# Designing a minibinder against an AB hydrolase-1 domain-containing protein

The target is an AB hydrolase-1 domain-containing protein from Dikarya.

Target sequence: MSYRRQHLLSADGTKIWAECAGNPSKPAVVFLHGLTSGLFVFDRQFSDENLLKDLYMIRYDLRGHGQSDYPATPTAYESRRYAEDFDAVCKWAEANKPVVLGW

Starting binder sequence: MKIKAELYKIGDRNYVAVAVEVDGKYIFAAVFPIPEITEEAEKFAKRLEEELRKFFESDAKELVLEFDGTTIIARKVSQ

Predicted structure:
Amino acid sequence: MSYRRQHLLSADGTKIWAECAGNPSKPAVVFLHGLTSGLFVFDRQFSDENLLKDLYMIRYDLRGHGQSDYPATPTAYESRRYAEDFDAVCKWAEANKPVVLGW
Amino acid sequence: MKIKAELYKIGDRNYVAVAVEVDGKYIFAAVFPIPEITEEAEKFAKRLEEELRKFFESDAKELVLEFDGTTIIARKVSQ
């Protein structure tokens, strides 16, 4: 089991802060936080020993939040940018067909 | 409230990306993979917009949707 965290480079050059933990051979779950929040809202899940044994858990700060970059232009927050961020995170975590949890 | 669910090909992967916006501020963003961009995926994206609108306009605390082997779960949490 491992815990990794890193600034990743999205397709538009925006840096995205991502973390993964648990068992990479178990089902992958990506946790997405809501507006004005950050990946810290999932701290309880990421410290749960049962979840760490049974899942591969991935979380990241959305662009404009937490430890990710805060690009200033409105076009930096179009839906394609969010898809590019997700793609970069999944490639980095080597997560195939993850379950996605949002809020 | 503006809700847009759009399909994107990024490299050799396909995604549905959802943004919910109120007064120029995003209150929800979600992304999930799909195997290919098809008419079924486009119909699902439209259904997703409708279900999210109903979800955010209701007292429901959880929305669960499935598409082509992918499960999407949205939950409301107090802030």
């Amino acid at each position: 089991m491992s815990y990794r965290r890193q600034h990743l480079l999205s397709a538009d050059g925006t840096k995205i802060w991502a973390e993964c933990a648990g068992n990479p051979s178990k089902p992958a779950v990506v946790f997405l936080h809501g507006l004005t929040s950050g990946l810290f809202v999932f701290d309880r899940q990421f410290s749960d020993e049962n979840l760490l044994k049974d899942l591969y858990m991935i979380r990241y700060d959305l662009r404009g939040h937490g430890q990710s970059d805060y690009p200033a232009t409105p076009t930096a927050y179009e839906s394609r940018r969010y898809a590019e961020d997700f793609d970069a995170v999944c490639k980095w975590a080597e997560a195939n067909k993850p379950v996605v949890l949002g809020w | 409230m503006k809700i847009k669910a759009e399909l994107y090909k990024i490299g050799d992967r396909n995604y549905v990306a959802v943004a919910v916006e109120v007064d120029g501020k995003y209150i929800f963003a979600a992304v999930f993979p799909i195997p290919e961009i098809t008419e079924e995926a486009e119909k699902f994206a439209k259904r997703l917009e409708e279900e999210l609108r109903k979800f955010f306009e209701s007292d429901a605390k959880e929305l669960v949707l499935e598409f082509d082997g992918t499960t999407i779960i949205a939950r409301k949490v107090s802030q």

Every structure and binding outcome here comes from a model, and none has been measured.

## Ala17 to Thr and Lys76 to Tyr

What is changing the binder's Ala17 to Thr and Lys76 to Tyr likely to do to binding? Diminish it, the model predicts.

In the starting design, our first template, Ala17 on strand 2 rests against target Ser79, while loop residue Lys76 only grazes target Trp103. With both changes, the binder cannot be placed reliably. Branched threonine may crowd the target's helix, but neither change is tested alone. The template stays.

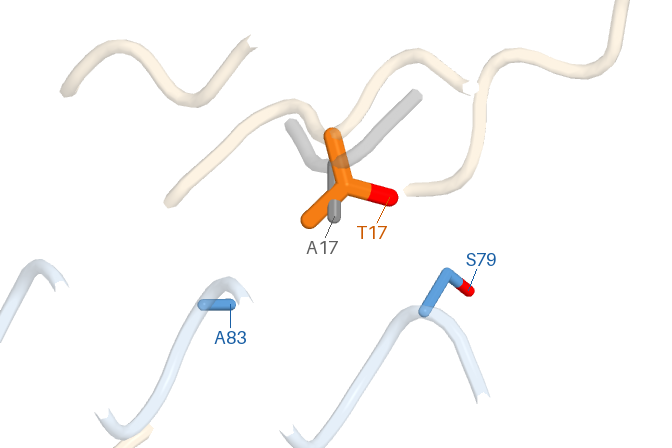
Binder Ala17 to Thr is shown with target Ser79 and Ala83, the old side chain in gray, the new in orange and the target's residues in blue. Only one of the repeated predictions is pictured each time, with dashes for its possible hydrogen bonds; some don't hold up in repeat predictions, and the text doesn't count them.

## Tyr8 to Phe and Tyr15 to Phe

Can you tell me whether binding gets worse or better with binder Tyr8 to Phe and Tyr15 to Phe? Worse, by the prediction.

Binder Tyr8, on strand 1, hydrogen-bonds to the target's Ser79 and Arg80 backbone. Binder Tyr15, on strand 2, hydrogen-bonds to target Asp87. Phenylalanine keeps each ring but lacks the hydroxyl, and no dependable complex emerges. Probably at least one hydroxyl matters, and we keep the template.

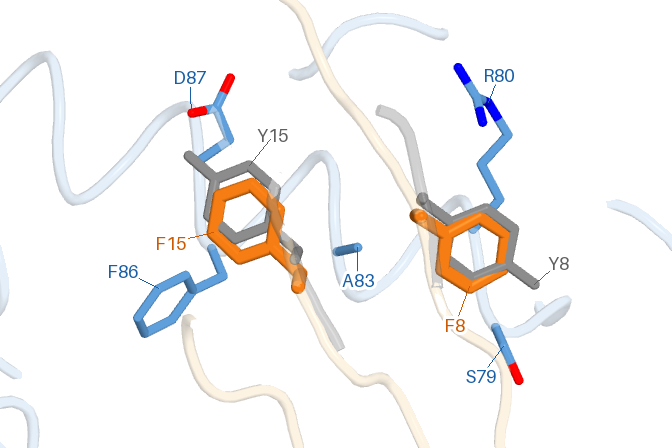
Binder Tyr8 to Phe and Tyr15 to Phe are shown with target Ser79, Arg80, Ala83, Phe86 and Asp87.

## Tyr8 to His and Ala29 to Met

Good or bad for binding: binder Tyr8 to His with Ala29 to Met? Good, the model says.

Histidine, a smaller polar ring, preserves the hydrogen bonds to the target's Ser79 and Arg80 backbone and also reaches its Ala83. On strand 3, binder Met29 meets target Tyr82 as alanine did, with more hydrophobic surface to offer. Elsewhere, the backbone of binder Lys9 bonds to target Arg80 and binder Phe32 meets target Val100, while binder Tyr26 stops leaning on target Tyr77. We cannot divide the credit, and both changes enter the template.

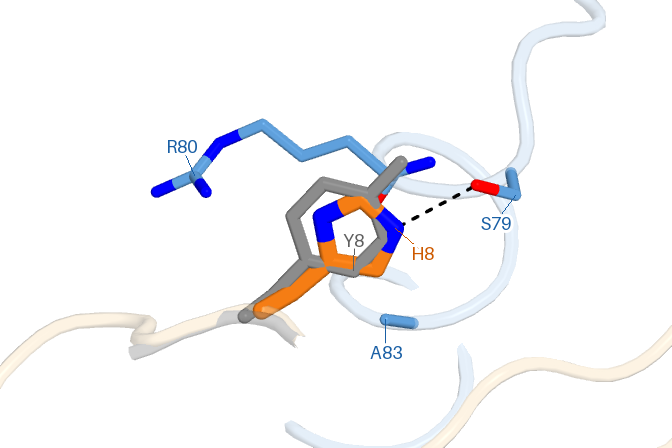
Binder Tyr8 to His is shown with target Ser79, Arg80 and Ala83.

## Ile72 to Leu

Is binding better after binder Ile72 to Leu, or not? Better, yes, as computed.

Isoleucine at this strand 5 position has no lasting contact with the target. Leucine settles against target Val100, and neighbouring binder Thr71 gains contact with target Val99. Moving the branch one carbon outward seems to improve the fit to this hydrophobic target strand. This design becomes the template.

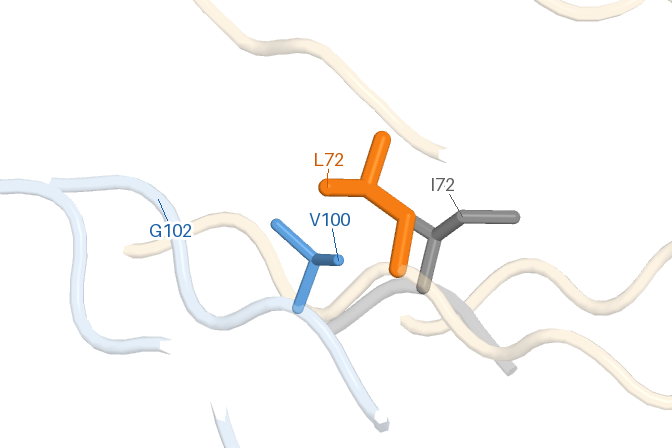
Binder Ile72 to Leu is shown with target Val100 and Gly102.

## Asp68 to Glu and Ile73 to Val

Does binder Asp68 to Glu with Ile73 to Val favour binding or disfavour it? Neither, it seems from the prediction.

In a binder loop, Glu68 gives up aspartate's faint contact with target Lys97. On strand 5, Val73 loses isoleucine's contact with target Val99, but still touches the target's Leu101 and pairs with the backbone of its Val100 and Gly102. Valine suits strands well, which may be why the swap is tolerated. Neither change is kept.

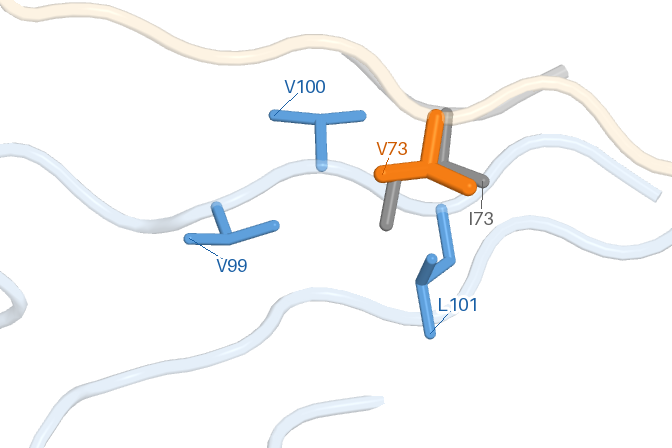
Binder Ile73 to Val is shown with target Val99, Val100 and Leu101.

## Ile10 to His and Met29 to Tyr

True or false: with its Ile10 changed to His and Met29 to Tyr, the binder no longer binds as well as the template? True, it is predicted to bind far less well.

Binder Ile10, on strand 1, lies across the target's helix at Ala83, Glu84 and Asp87, and binder Met29 meets target Tyr82. With rings at both positions, the model finds no convincing arrangement. Either ring might be too rigid or polar for its place, so the template stands.

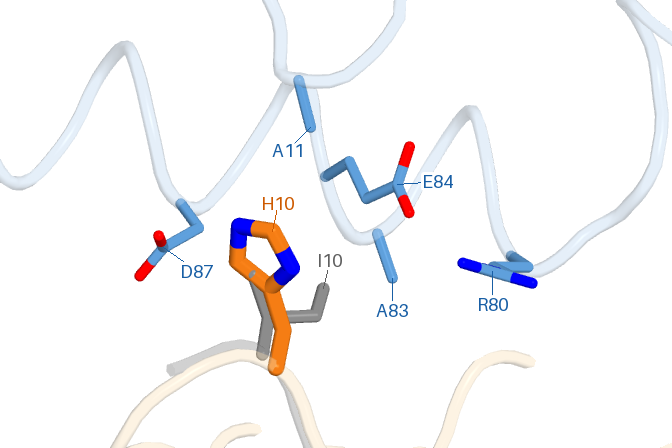
Binder Ile10 to His is shown with target Ala11, Arg80, Ala83, Glu84 and Asp87.

## His8 to Gln

What is binder His8 to Gln likely to do to binding? Diminish it greatly, according to the model.

Glutamine still hydrogen-bonds to target Ser79 and Arg80, but it loses the bond to that arginine's backbone and no longer nestles against the serine. Tyrosine and histidine both make those contacts, which suggests that the site prefers a ring able to hydrogen-bond. The template keeps His8.

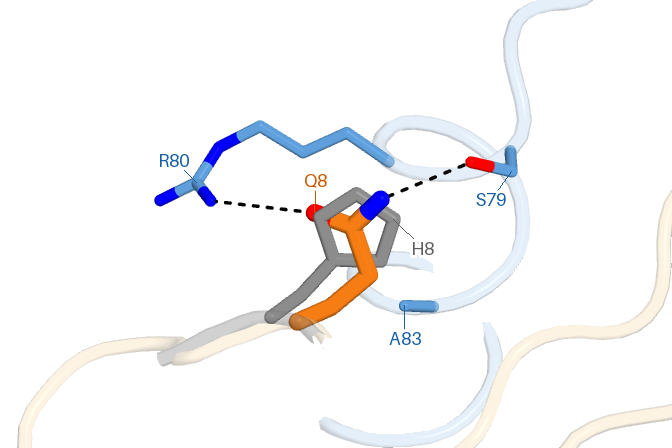
Binder His8 to Gln is shown with target Ser79, Arg80 and Ala83.

## Phe32 to Leu

Does binding get worse or better with binder Phe32 to Leu? Most likely neither, going by the prediction.

The phenylalanine, on strand 3, touches target Val100, whereas leucine holds no consistent contact. That touch appears dispensable, perhaps because binder Leu72 covers the same valine. The template is unchanged.

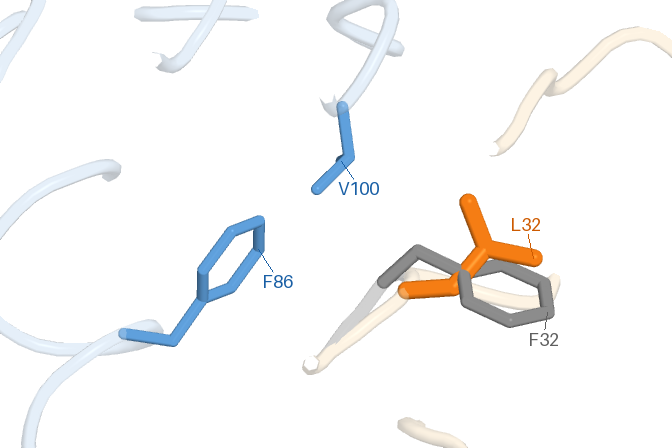
Binder Phe32 to Leu is shown with target Phe86 and Val100.

## Tyr26 to Arg

Good or bad for binding: binder Tyr26 to Arg? Good, as modelled.

In the template, this strand 3 tyrosine leans on target Leu35. Arginine trades that contact for a hydrogen bond to target Tyr82. Its long, flexible side chain ends in hydrogen-bond donors, plausibly a good match for the target's hydroxyl. Arg26 joins the template.

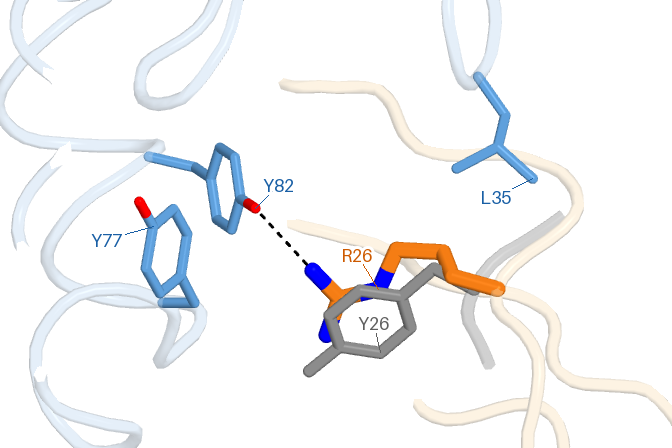
Binder Tyr26 to Arg is shown with target Leu35, Tyr77 and Tyr82.

## Phe28 to Leu and Arg75 to Val

Is binding better after binder Phe28 to Leu and Arg75 to Val, or not? It is not; predicted binding is worse.

Binder Phe28, on strand 3, covers target Gly102 and Trp103, and leucine keeps only the tryptophan. On strand 5, Val75 retains the backbone bond to target Gly102 but touches the target's Leu101 instead of its Trp103. Other contacts form, yet binder Arg26 loses its bond to target Tyr82 and binder Ile73 parts from target Leu101. Either change could be responsible, and neither is kept.

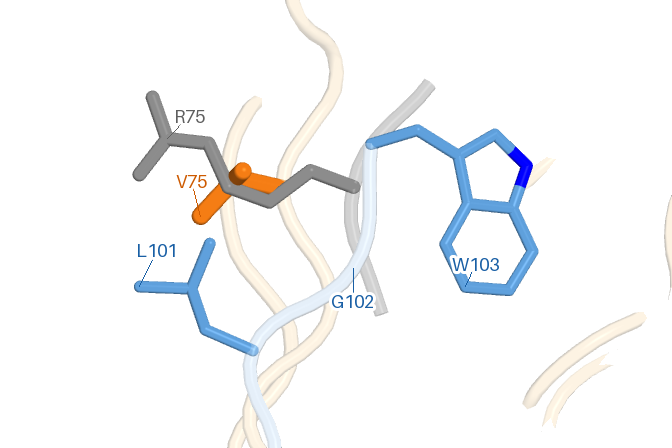
Binder Arg75 to Val is shown with target Leu101, Gly102 and Trp103.

## Phe28 to Leu

Does binder Phe28 to Leu alone favour binding or disfavour it? It disfavours it in the prediction.

Leucine leaves target Gly102 and Trp103 and merely brushes target Leu35. Binder Arg26 again loses its bond to target Tyr82, and gains such as a backbone bond between binder Ile27 and target Leu35 do not appear to compensate. A flat ring probably fits over glycine and beside tryptophan better than a branched chain does. Phe28 stays.

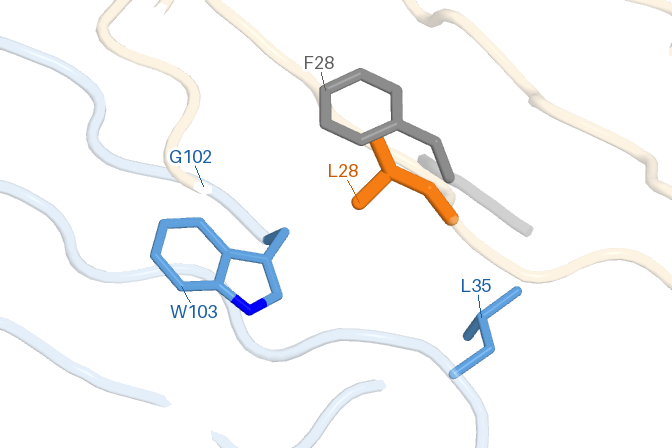
Binder Phe28 to Leu is shown with target Leu35, Gly102 and Trp103.

## Ile10 to Val and Phe28 to Leu

True or false: with its Ile10 changed to Val and Phe28 to Leu, the binder no longer matches the template? True, it is expected to bind less well.

Binder Val10 keeps isoleucine's contacts with target Ala83, Glu84 and Asp87. Binder Leu28 only skims target Leu35 and Trp103, and the bond from binder Arg26 to target Tyr82 disappears. This resembles Phe28 to Leu alone, making leucine the likelier cause. We keep the template.

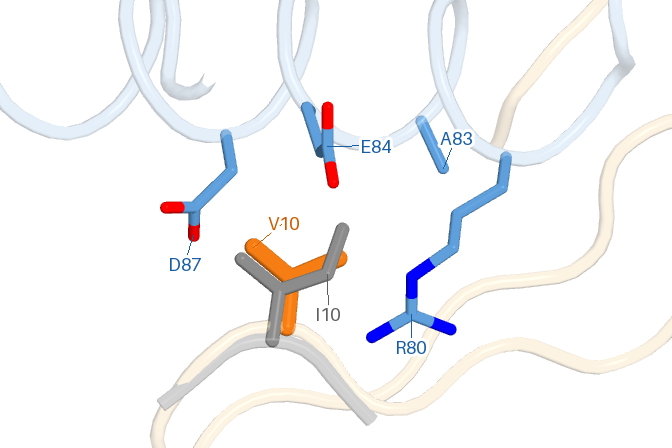
Binder Ile10 to Val is shown with target Arg80, Ala83, Glu84 and Asp87.

## Ile27 to His

What is binder Ile27 to His likely to do to binding? Diminish it sharply, the model predicts.

On strand 3, histidine makes fuller contact with target Leu35 than isoleucine does, but its neighbours are disturbed. Binder Arg26 loses its bond to target Tyr82, and binder Phe28 moves from the target's Gly102 and Trp103 to that tyrosine. A local gain seems to cost more valuable contacts, and the change is dropped.

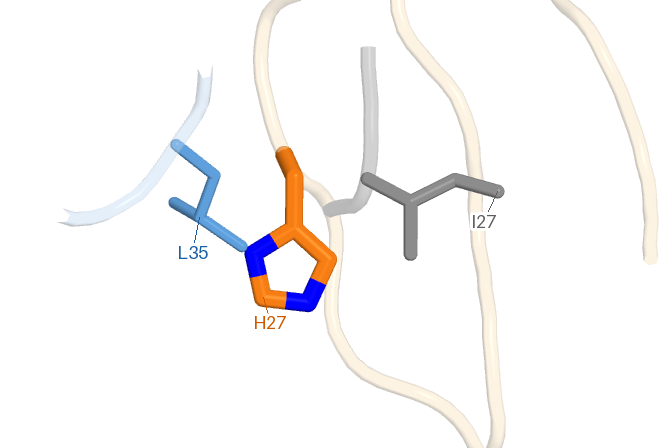
Binder Ile27 to His is shown with target Leu35, the old binder laid onto the new pose.

## Ile10 to Val

Can you tell me whether binding gets worse or better with binder Ile10 to Val alone? Most likely neither, as computed.

Though one carbon smaller, valine still reaches target Ala83, Glu84 and Asp87. Binder Tyr15 gains contact with target Ala83, while binder Arg13 loses a salt bridge to target Asp87. Either branched hydrophobic residue seems to serve, and the template retains Ile10.

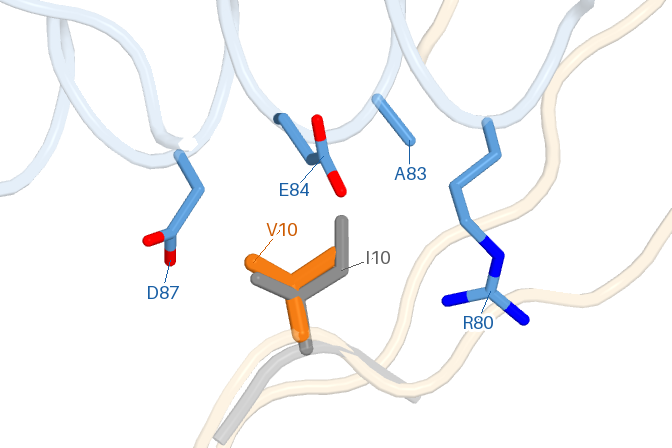
Binder Ile10 to Val is shown with target Arg80, Ala83, Glu84 and Asp87.

## Phe28 to Leu and Ala74 to Val

Good or bad for binding: binder Phe28 to Leu with Ala74 to Val? Bad, by the prediction.

Binder Leu28 exchanges the target's Gly102 and Trp103 for its Leu62 and Tyr82. On binder strand 5, Val74 hardly reaches the target, much like alanine, and Arg75 shifts from target Trp103 to target Leu101. Binder Arg26 keeps its hydrogen bond this time, so losing the ring's fit over target Gly102 better explains the Leu28 designs as a group. The template stays.

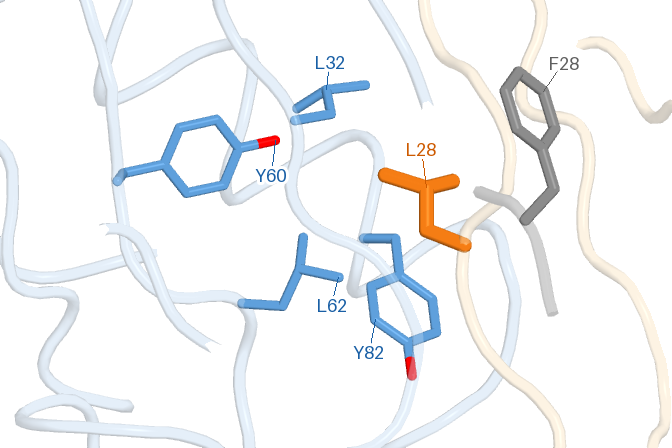
Binder Phe28 to Leu is shown with target Leu32, Tyr60, Leu62 and Tyr82, the old binder laid onto the new pose.

## Ile27 to Ala

Is binding better after binder Ile27 to Ala, or not? No, the model makes it worse.

Both residues only graze target Leu35, and binder Tyr15 even gains contact with target Ala83, so the contacts do not explain the result. Isoleucine favours strands more than alanine or histidine does, and may steady this one. Ile27 stays.

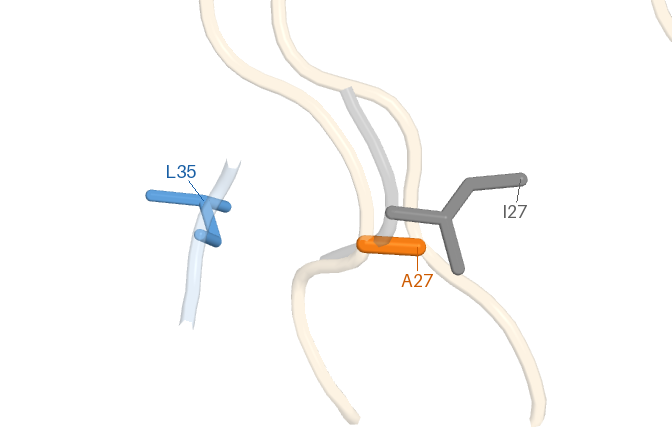
Binder Ile27 to Ala is shown with target Leu35.

## Pro35 to Asp

Does binder Pro35 to Asp favour binding or disfavour it? Neither, the prediction suggests.

This loop proline has no regular partner on the target. Aspartate forms a salt bridge with target Lys97, which also bonds to the backbone of binder Asp68. Charged groups on loops must shed water and mobility to pair, which may cancel the benefit. The change is not kept.

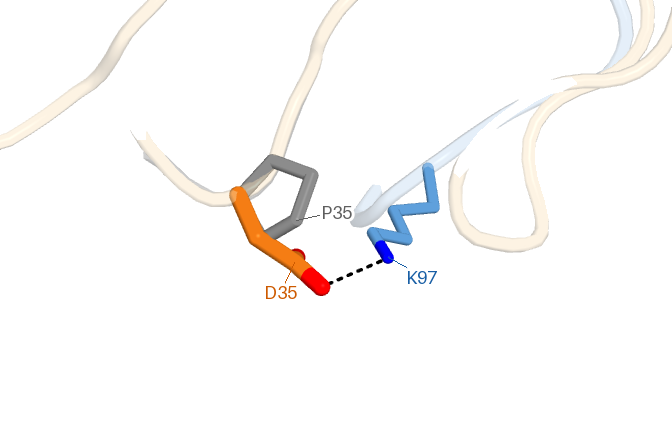
Binder Pro35 to Asp is shown with target Lys97.

## What the target wants from a binder

The best design carries Tyr8 to His, Tyr26 to Arg, Ala29 to Met and Ile72 to Leu. It is predicted to bind far better than the start, with a confidently modelled interface.

Final binder sequence: MKIKAELHKIGDRNYVAVAVEVDGKRIFMAVFPIPEITEEAEKFAKRLEEELRKFFESDAKELVLEFDGTTLIARKVSQ

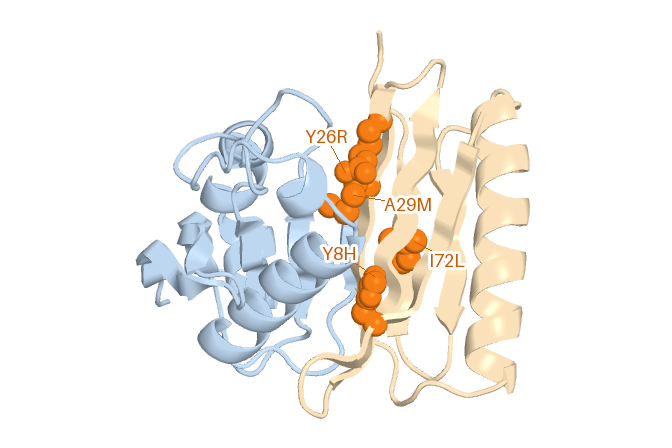
The whole final complex is shown with the target in pale blue, the binder in pale orange and the side chains that differ from the start as orange spheres.

Along the target's helix from Ser79 to Asp87, the predictions favour a hydrogen-bonding ring at binder position 8, isoleucine or valine at 10, and arginine at 26 to reach target Tyr82. The best design also has small Ala17, hydrogen-bonding Tyr15 and flexible Met29 here, though none is tested alone.

Along the target's stretch from Val99 to Trp103, they favour backbone pairing through binder positions 71, 73 and 75, leucine at 72, and phenylalanine at 28 with isoleucine beside it at 27.

They argue against binder Gln8, Leu28, and His27 or Ala27. They also disfavour Thr17 with Tyr76, Phe8 with Phe15, and His10 with Tyr29, each judged only as a pair. An added salt bridge to target Lys97 brings no clear predicted gain, so the fit against the target's helix and strand comes first.